The starting design is a nanobody aimed at FtsI, a peptidoglycan synthetase of cell division from Streptococcaceae.

The target sequence, possibly a single domain, is: MVQLALNMLGTPYTPNMALSSDNLDTAMEKLRSVFAEYGLGASTGIDLPNESTGYIPKDFTVSNYITNAFGQFDNYTPLQLAQYAATVANNGKRVAPHLVEGIYGNNEQGGLGDLIEKKETKELNQVNISAENMALLKQGFYQVVNGGSGFTTGRTIAQGATVSISAKTGTAETYVNGGASAINTNVVSYAPSDSPKIAVAVVFPHNTDLSSTVSHSITRDIINLYNQQHPMN

The starting nanobody is: QVQLVESGGGLVQAGGSLRLSCAASRSISGFNILGWYRQAPGKQRELVADILPHGLSSYADSVKGRFTIARDNAKNTAYLQMNSLKPEDTAVYYCNAQDYGYEPLDLWGQGTQVTVSS

In silico complex, binder last:
Amino acid sequence: MVQLALNMLGTPYTPNMALSSDNLDTAMEKLRSVFAEYGLGASTGIDLPNESTGYIPKDFTVSNYITNAFGQFDNYTPLQLAQYAATVANNGKRVAPHLVEGIYGNNEQGGLGDLIEKKETKELNQVNISAENMALLKQGFYQVVNGGSGFTTGRTIAQGATVSISAKTGTAETYVNGGASAINTNVVSYAPSDSPKIAVAVVFPHNTDLSSTVSHSITRDIINLYNQQHPMN
Amino acid sequence: QVQLVESGGGLVQAGGSLRLSCAASRSISGFNILGWYRQAPGKQRELVADILPHGLSSYADSVKGRFTIARDNAKNTAYLQMNSLKPEDTAVYYCNAQDYGYEPLDLWGQGTQVTVSS
């Protein structure tokens, strides 16, 4: 990610290098446009009013741009993160979430009458990514949970999982009110890894237990409960 | 509470050097970006230099080659070495620490005056 972000600035990477601000606005616009194809920083298209699209600062430095490549500058909603996971699971096909299944007329007693309109899934866009690169991305999600020691930041998710889970995990050090140390953790996931049926995002901000893996356990437990109620195996 | 305290400012002749220090009251390992900004009278505050945890740094064009930023996480301190100072470097210099996690945090010191005489 650092090398790709520096390439967008037109600057070769060297350890401890001084960063350049040349082309910064163009590079950030390009980075954000890629994220928006996955719904990050954009409306999810949910059928509710007044959706927040996250915190996407208009003023930024070169260092803010570099940290955004690690997901440590722009802030997204849990729904945007879930749509991101679903978009990856669906091979780049981004769909709008909806809560309404159908619209019905009234009967004379005030209950549900005849079906007027069944709400169908709407495709918003297809991510511009090659099949080879999508496979690498999905392999990365798989290896976060199920890989060898160097890539298995999400090993807790796999412990006791009843179906294969693919995920991207994040832990960032932060501070809470009064300056006490904390961590922000998140997990974006989908399952089963090979034929996904569910996507889950978990955000656990400002946890003062600096070694906590609670967001990993929540992710696994939600997927296990769903698999128990709606078998996916 | 995390507090940032600047030191090392003062009066210096053109061509001289100063080293600014920013001591944090707690660990700085949780901040993504440590940096120095400056504000001259009648001007907006501008970024001078900042540094990421891995040692990547950025500089305003007006200070490249003259200023060097460093961070020492073990001592909870950020440094700005200012060489070949010019009168246009005269400003109040502020230490800044940023964490743009789930709830953004952006901390500032009270500032230290740097005056460069001709």
């Amino acid at each position: 990610m650092v090398q790709l972000a520096l390439n967008m600035l037109g600057t070769p990477y060297t350890p401890n290098m001084a960063l350049s601000s040349d082309n910064l606005d163009t590079a950030m616009e390009k980075l954000r446009s890629v994220f928006a194809e996955y719904g990050l920083g954009a409306s999810t298209g949910i059928d509710l009013p007044n959706e927040s699209t996250g915190y996407i600062p208009k003023d930024f430095t070169v260092s803010n741009y570099i940290t955004n490549a690690f997901g440590q500058f722009d802030n997204y909603t849990p729904l945007q993160l879930a749509q991101y996971a679903a978009t990856v699971a669906n091979n780049g096909k981004r769909v709008a979430p909806h809560l309404v299944e159908g619209i019905y007329g009234n009967n004379e007693q005030g209950g549900l009458g005849d079906l007027i309109e069944k709400k169908e899934t709407k495709e918003l866009n297809q991510v511009n990514i090659s099949a080879e690169n999508m496979a690498l991305l999905k392999q990365g999600f798989y290896q976060v949970v199920n890989g060898g020691s160097g890539f298995t930041t999400g090993r807790t998710i796999a412990q006791g999982a009843t179906v294969s889970i693919s995920a991207k995990t994040g832990t960032a050090e932060t501070y809470v009110n009064g300056g006490a140390s904390a961590i922000n953790t998140n997990v974006v996931s989908y399952a089963p890894s090979d034929s996904p049926k569910i996507a889950v995002a978990v955000v656990f901000p400002h946890n003062t237990d600096l070694s906590s893996t609670v967001s990993h356990s929540i992710t696994r437990d939600i997927i296990n409960l769903y698999n128990q109620q709606h078998p996916m195996n | 509470q995390v507090q940032l305290v600047e030191s090392g400012g003062g009066l210096v002749q053109a061509g001289g050097s100063l080293r600014l220090s920013c001591a944090a009251s707690r660990s700085i390992s949780g901040f993504n970006i440590l940096g120095w900004y400056r504000q001259a009278p009648g001007k907006q505050r501008e970024l001078v230099a900042d540094i990421l945890p891995h040692g990547l740094s950025s500089y305003a064009d007006s200070v490249k080659g003259r200023f060097t930023i460093a961070r020492d996480n073990a001592k909870n301190t950020a440094y700005l070495q200012m060489n070949s100072l010019k009168p246009e470097d005269t400003a109040v210099y502020y230490c800044n620490a940023q964490d743009y996690g789930y709830e953004p945090l952006d901390l500032w010191g009270q500032g230290t005056q740097v005056t460069v005489s001709s």

Numbering runs sequentially along each chain rather than by an antibody scheme. All structures and outcomes here are a computer's predictions, presumably sensible guesses but never measured.

All three binding loops meet the target. In CDR1, the binder's Phe31 rests on target Tyr175, and Ile33 lies against a helix at target Ser63, Asn64 and Thr67. CDR2 meets that helix through Asp50 and Leu52. In CDR3, Tyr100 touches target Tyr55 and Phe73, while Glu103 reaches target His206.

## Step 1: Position 102

What happens when we swap the binder's tyrosine 102 to asparagine? The design ranks better and becomes the best so far. The tyrosine lay against target Val203 and Pro205, whereas Asn102 sits on target Ala172 and hydrogen-bonds to Asn184 and the Glu173 backbone. A small amide probably suits these polar strand groups. The binder's Glu103 also gains a hydrogen bond to target Thr174, though Phe31 leaves target Tyr175.

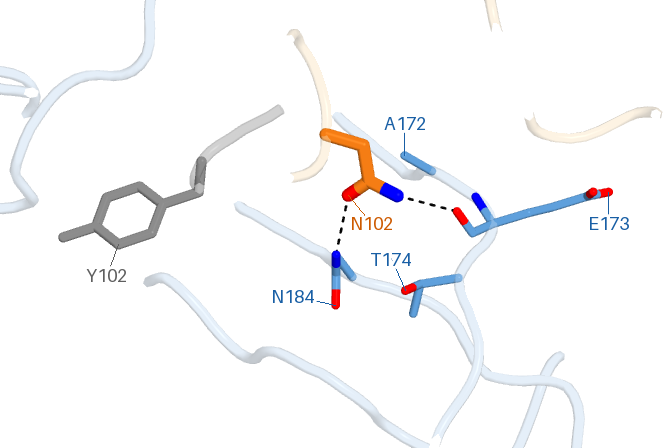
Tyrosine 102 (gray) to asparagine (orange), with target Ala172, Glu173, Thr174 and Asn184 in blue. Here and below, any dashes link polar atoms that lie close in one sampled model; the text counts only contacts that most of the models share.

## Step 2: Positions 30 and 100

Does it help to swap glycine 30 to arginine and tyrosine 100 to isoleucine? The pair ranks far worse, and the nanobody can no longer be placed reliably. Gly30 only grazed target Glu173, while Tyr100 lay against target Tyr55, Pro57 and Phe73. Losing the aromatic ring may be costly, or arginine may crowd CDR1, but the two effects cannot be separated.

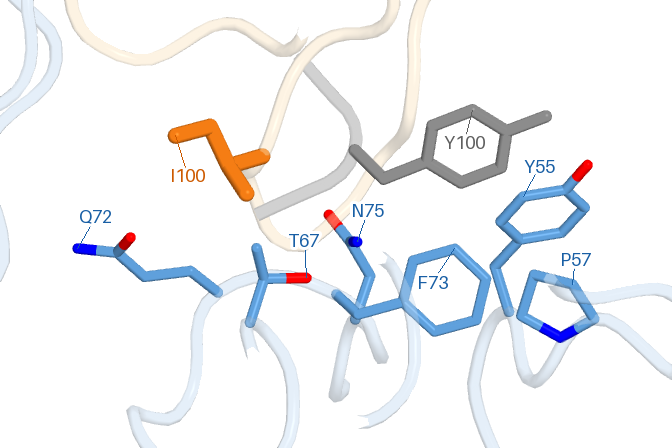
Tyrosine 100 to isoleucine, with target Tyr55, Pro57, Phe73 and Asn75.

## Step 3: Position 99

How does aspartate 99 to valine fare? It comes out far behind in the prediction, with no trustworthy arrangement of the complex. Asp99 only brushed target Glu173, so its contacts do not explain the drop.

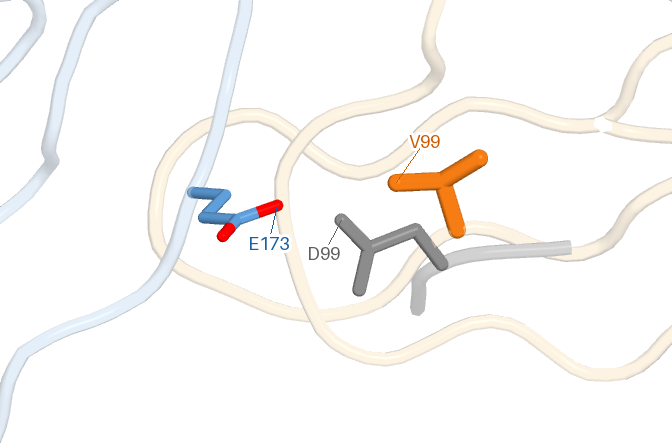
Aspartate 99 to valine, with target Glu173.

## Step 4: Positions 29 and 52

What about serine 29 to methionine together with leucine 52 to glycine? This design ranks far worse, and its position on the target becomes uncertain. Ser29 hardly reached target Glu173, but Leu52 rested on target Ile66. Glycine removes that hydrophobic side chain and may loosen CDR2, although the longer methionine could also be responsible.

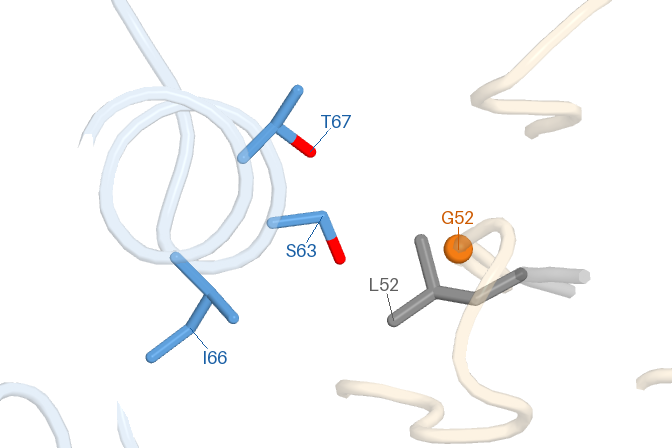
Leucine 52 to glycine, with target Ser63, Ile66 and Thr67.

## Step 5: Positions 27 and 101

Is anything gained from serine 27 to phenylalanine plus glycine 101 to glutamine? The ranking stays about the same, and neither swap is kept. Phe27 only skims target Glu173 and Tyr175, adding little to serine's faint contact. Gln101 lies against target Gln72 and Ala172, replacing glycine's backbone hydrogen bond to Gln72, and the binder's Tyr100 loses target Pro57. Gains and losses may cancel.

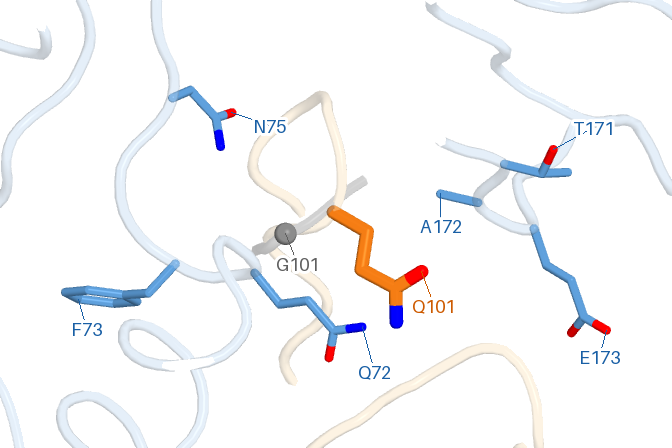
Glycine 101 to glutamine, with target Gln72, Ala172 and Glu173.

## Step 6: Position 103

Does swapping glutamate 103 to aspartate matter? It does: the design ranks worse, so glutamate stays. Both acids hydrogen-bond to target Thr174, Asn184 and His206, but only glutamate also packs against His206. Its extra methylene may supply useful reach and surface. The binder's Tyr100 again loses target Pro57.

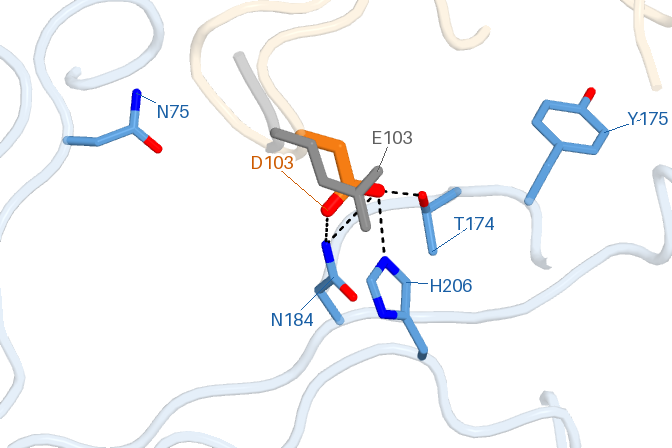
Glutamate 103 to aspartate, with target Thr174, Asn184 and His206.

## Step 7: Position 26

What follows from arginine 26 to asparagine? The prediction is roughly level, and arginine remains. Asn26 keeps the contact with target Gly179 and the hydrogen bond to its backbone, but gives up target Tyr175. The binder's Phe31 returns to that ring, perhaps compensating, while Tyr100 parts from target Pro57.

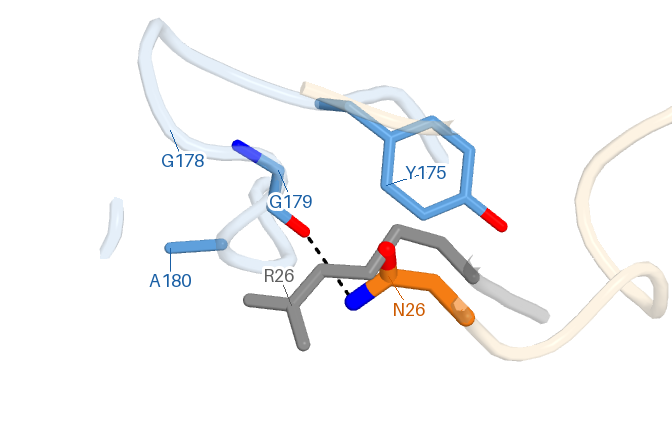
Arginine 26 to asparagine, with target Tyr175, Gly178 and Gly179.

## Step 8: Position 52

How does the design respond to leucine 52 to tyrosine? It falls far behind in the prediction, with no dependable placement on the target. Leucine fitted against Ile66 on the target helix, and a larger, rigid ring with a polar tip probably cannot use the same space.

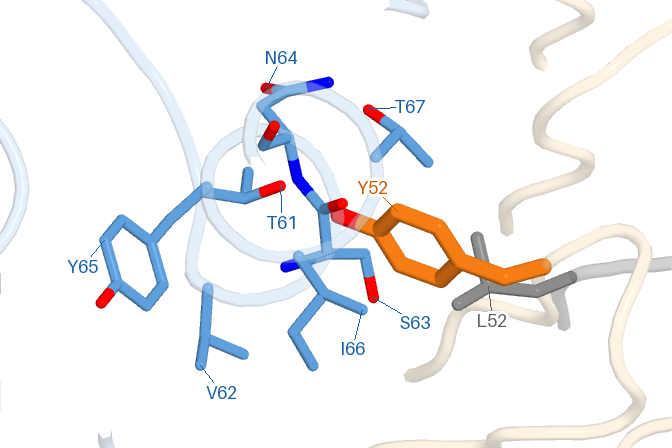
Leucine 52 to tyrosine, with target Ser63, Ile66 and Thr67.

## Step 9: Position 58

And if we swap serine 58 to valine? The variant comes out ahead and becomes the best design so far. Serine scarcely met target Ser63, whereas valine rests on target Val62, a plausible hydrophobic match. Other CDR2 contacts may contribute: Asp50 settles against target Ser63, and His54 and Leu56 against target Phe70. The gain comes despite Glu103 losing its hydrogen bond to target Asn184.

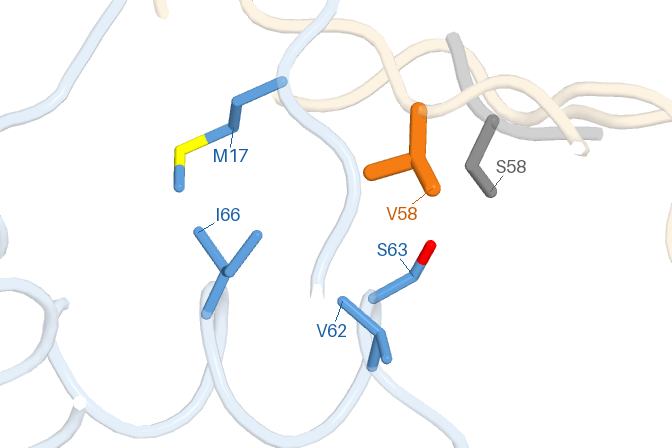
Serine 58 to valine, with target Met17, Val62, Ser63 and Ile66.

## Step 10: Positions 26 and 99

What do arginine 26 to asparagine and aspartate 99 to valine do together? They rank better, and both join the best design so far. Asn26 trades arginine's contact with target Tyr175 for packing and a backbone hydrogen bond at target Gly179. Val99 lies against target Thr174 and Tyr175, where aspartate only grazed Glu173. The binder's Val2, Gly30 and Phe31 also gather on Tyr175, while Tyr100 and Gly101 give up some contacts.

Valine plausibly completes a hydrophobic cluster around that ring. Yet on the earlier Ser58 design, Asn26 alone was neutral and Val99 alone ranked far worse. The benefit may depend on the pairing, on Val58 or on both, so neither swap earns the credit alone.

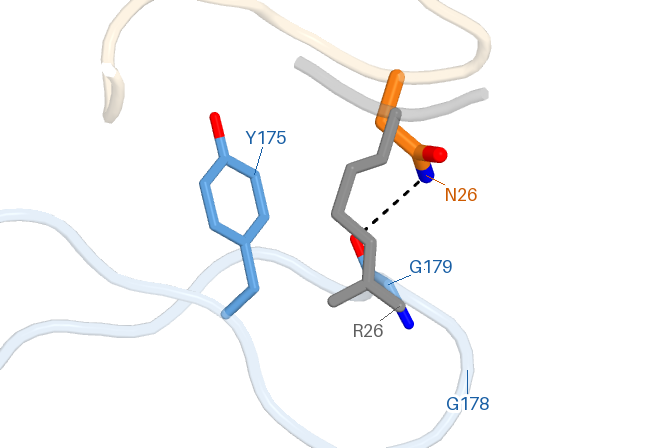
Arginine 26 to asparagine, with target Tyr175, Gly178 and Gly179.

## Step 11: Position 53

Does proline 53 to asparagine shift the ranking? Hardly at all, so proline stays. Pro53 rested on target Phe70, while Asn53 only brushes target Gln72, and the binder's Leu56 also leaves Phe70. New hydrogen bonds from Tyr100 to target Asn64 and Thr67 may help offset those losses.

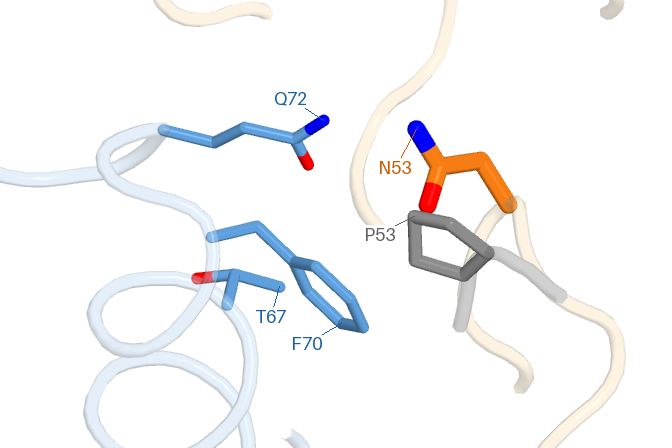
Proline 53 to asparagine, with target Thr67, Phe70 and Gln72.

## Step 12: Positions 26 and 99

Where do asparagine 26 to leucine and valine 99 to tyrosine leave the design? It comes out behind, and both are dropped. Leu26 touches target Tyr175 but loses the hydrogen bond to target Gly179. Tyr99 keeps valine's partners and adds a hydrogen bond to target Thr174, yet the binder's Val2 leaves Tyr175. The bulky ring may disturb the cluster, though either swap could be at fault.

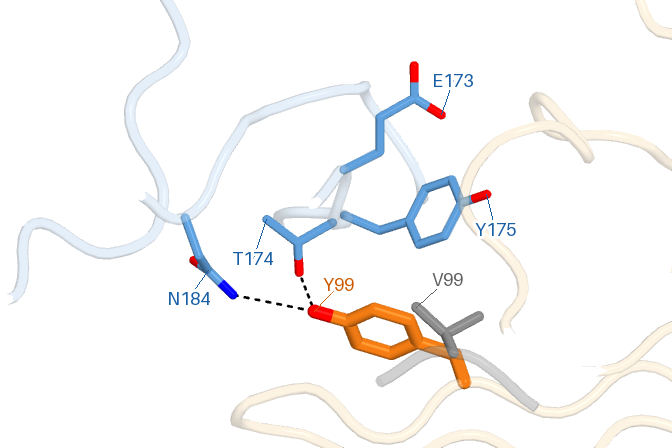
Valine 99 to tyrosine, with target Glu173, Thr174 and Tyr175.

## Step 13: Position 26

What does asparagine 26 to isoleucine do by itself? The two designs rank about equally, and asparagine is retained. Ile26 lies against target Tyr175 and Gly179 without asparagine's hydrogen bond, and the binder's Val2 again leaves Tyr175. These losses seem tolerable, which points tentatively to Tyr99 in the previous step, although isoleucine and leucine differ in shape.

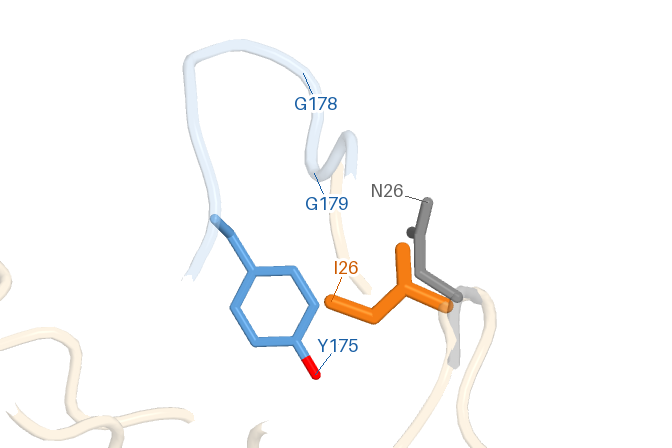
Asparagine 26 to isoleucine, with target Tyr175, Gly178 and Gly179.

## Step 14: Positions 29 and 32

How do serine 29 to threonine and asparagine 32 to threonine fare? The pair ranks worse and is set aside. Thr29 preserves serine's hydrogen bond to target Glu173. Thr32 touches target Thr67 but loses asparagine's hydrogen bond to the backbone of target Gln72. That loss is the likelier cause, though neither swap is tested alone.

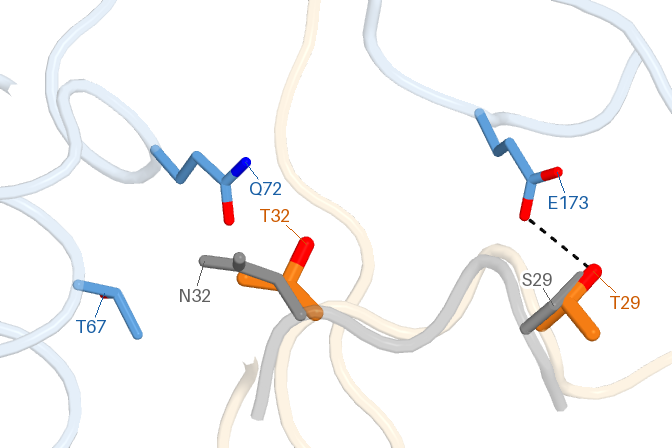
Asparagine 32 to threonine and serine 29 to threonine, with target Thr67, Gln72 and Glu173.

## The resulting design

The best design overall comes from step 10 and carries Asn26, Val58, Val99 and Asn102. It ranks far better than the start, and its interface is predicted with moderate confidence.

Its sequence is: QVQLVESGGGLVQAGGSLRLSCAASNSISGFNILGWYRQAPGKQRELVADILPHGLSVYADSVKGRFTIARDNAKNTAYLQMNSLKPEDTAVYYCNAQVYGNEPLDLWGQGTQVTVSS

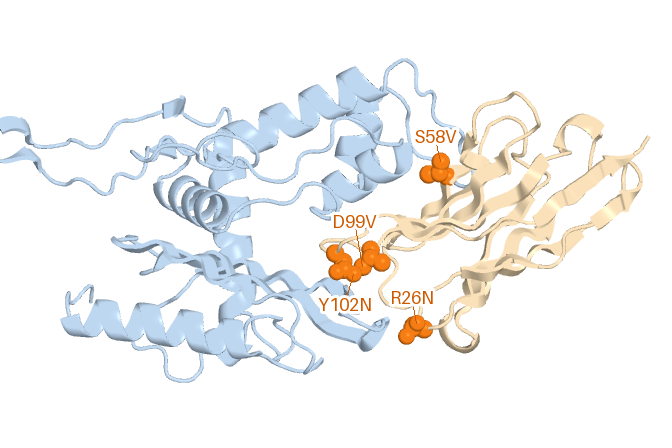
The final complex, with the target pale blue, the binder pale orange and the changed side chains as orange spheres.

## What this target wants

The predictions favor a binder that surrounds target Tyr175 with hydrophobic side chains, here Val2, Phe31 and Val99, with Val99 favored only in the company of Asn26 and Val58. On the target helix, they favor aliphatic Ile33 and Leu52, with Pro53, His54 and Leu56 covering target Phe70. Aromatic Tyr100 lies along the target loop around Phe73. Polar Ser29, Asn32, Asp50 and Gln98 supply hydrogen bonds to target Glu173, Gln72, Ser63 and Asn64, respectively.

A small hydrophobic residue at binder position 58, a small amide at 102 and the longer acid at 103 each come out ahead when tested, although none is a clear contact in the final model. Positions 26 and 53 tolerate some variety.

The predictions disfavor tyrosine at 52 and aspartate at 103. Paired swaps also suggest caution about stripping the side chain from 52, removing the ring at 100, placing a bulky ring at 99 or giving up the amide at 32.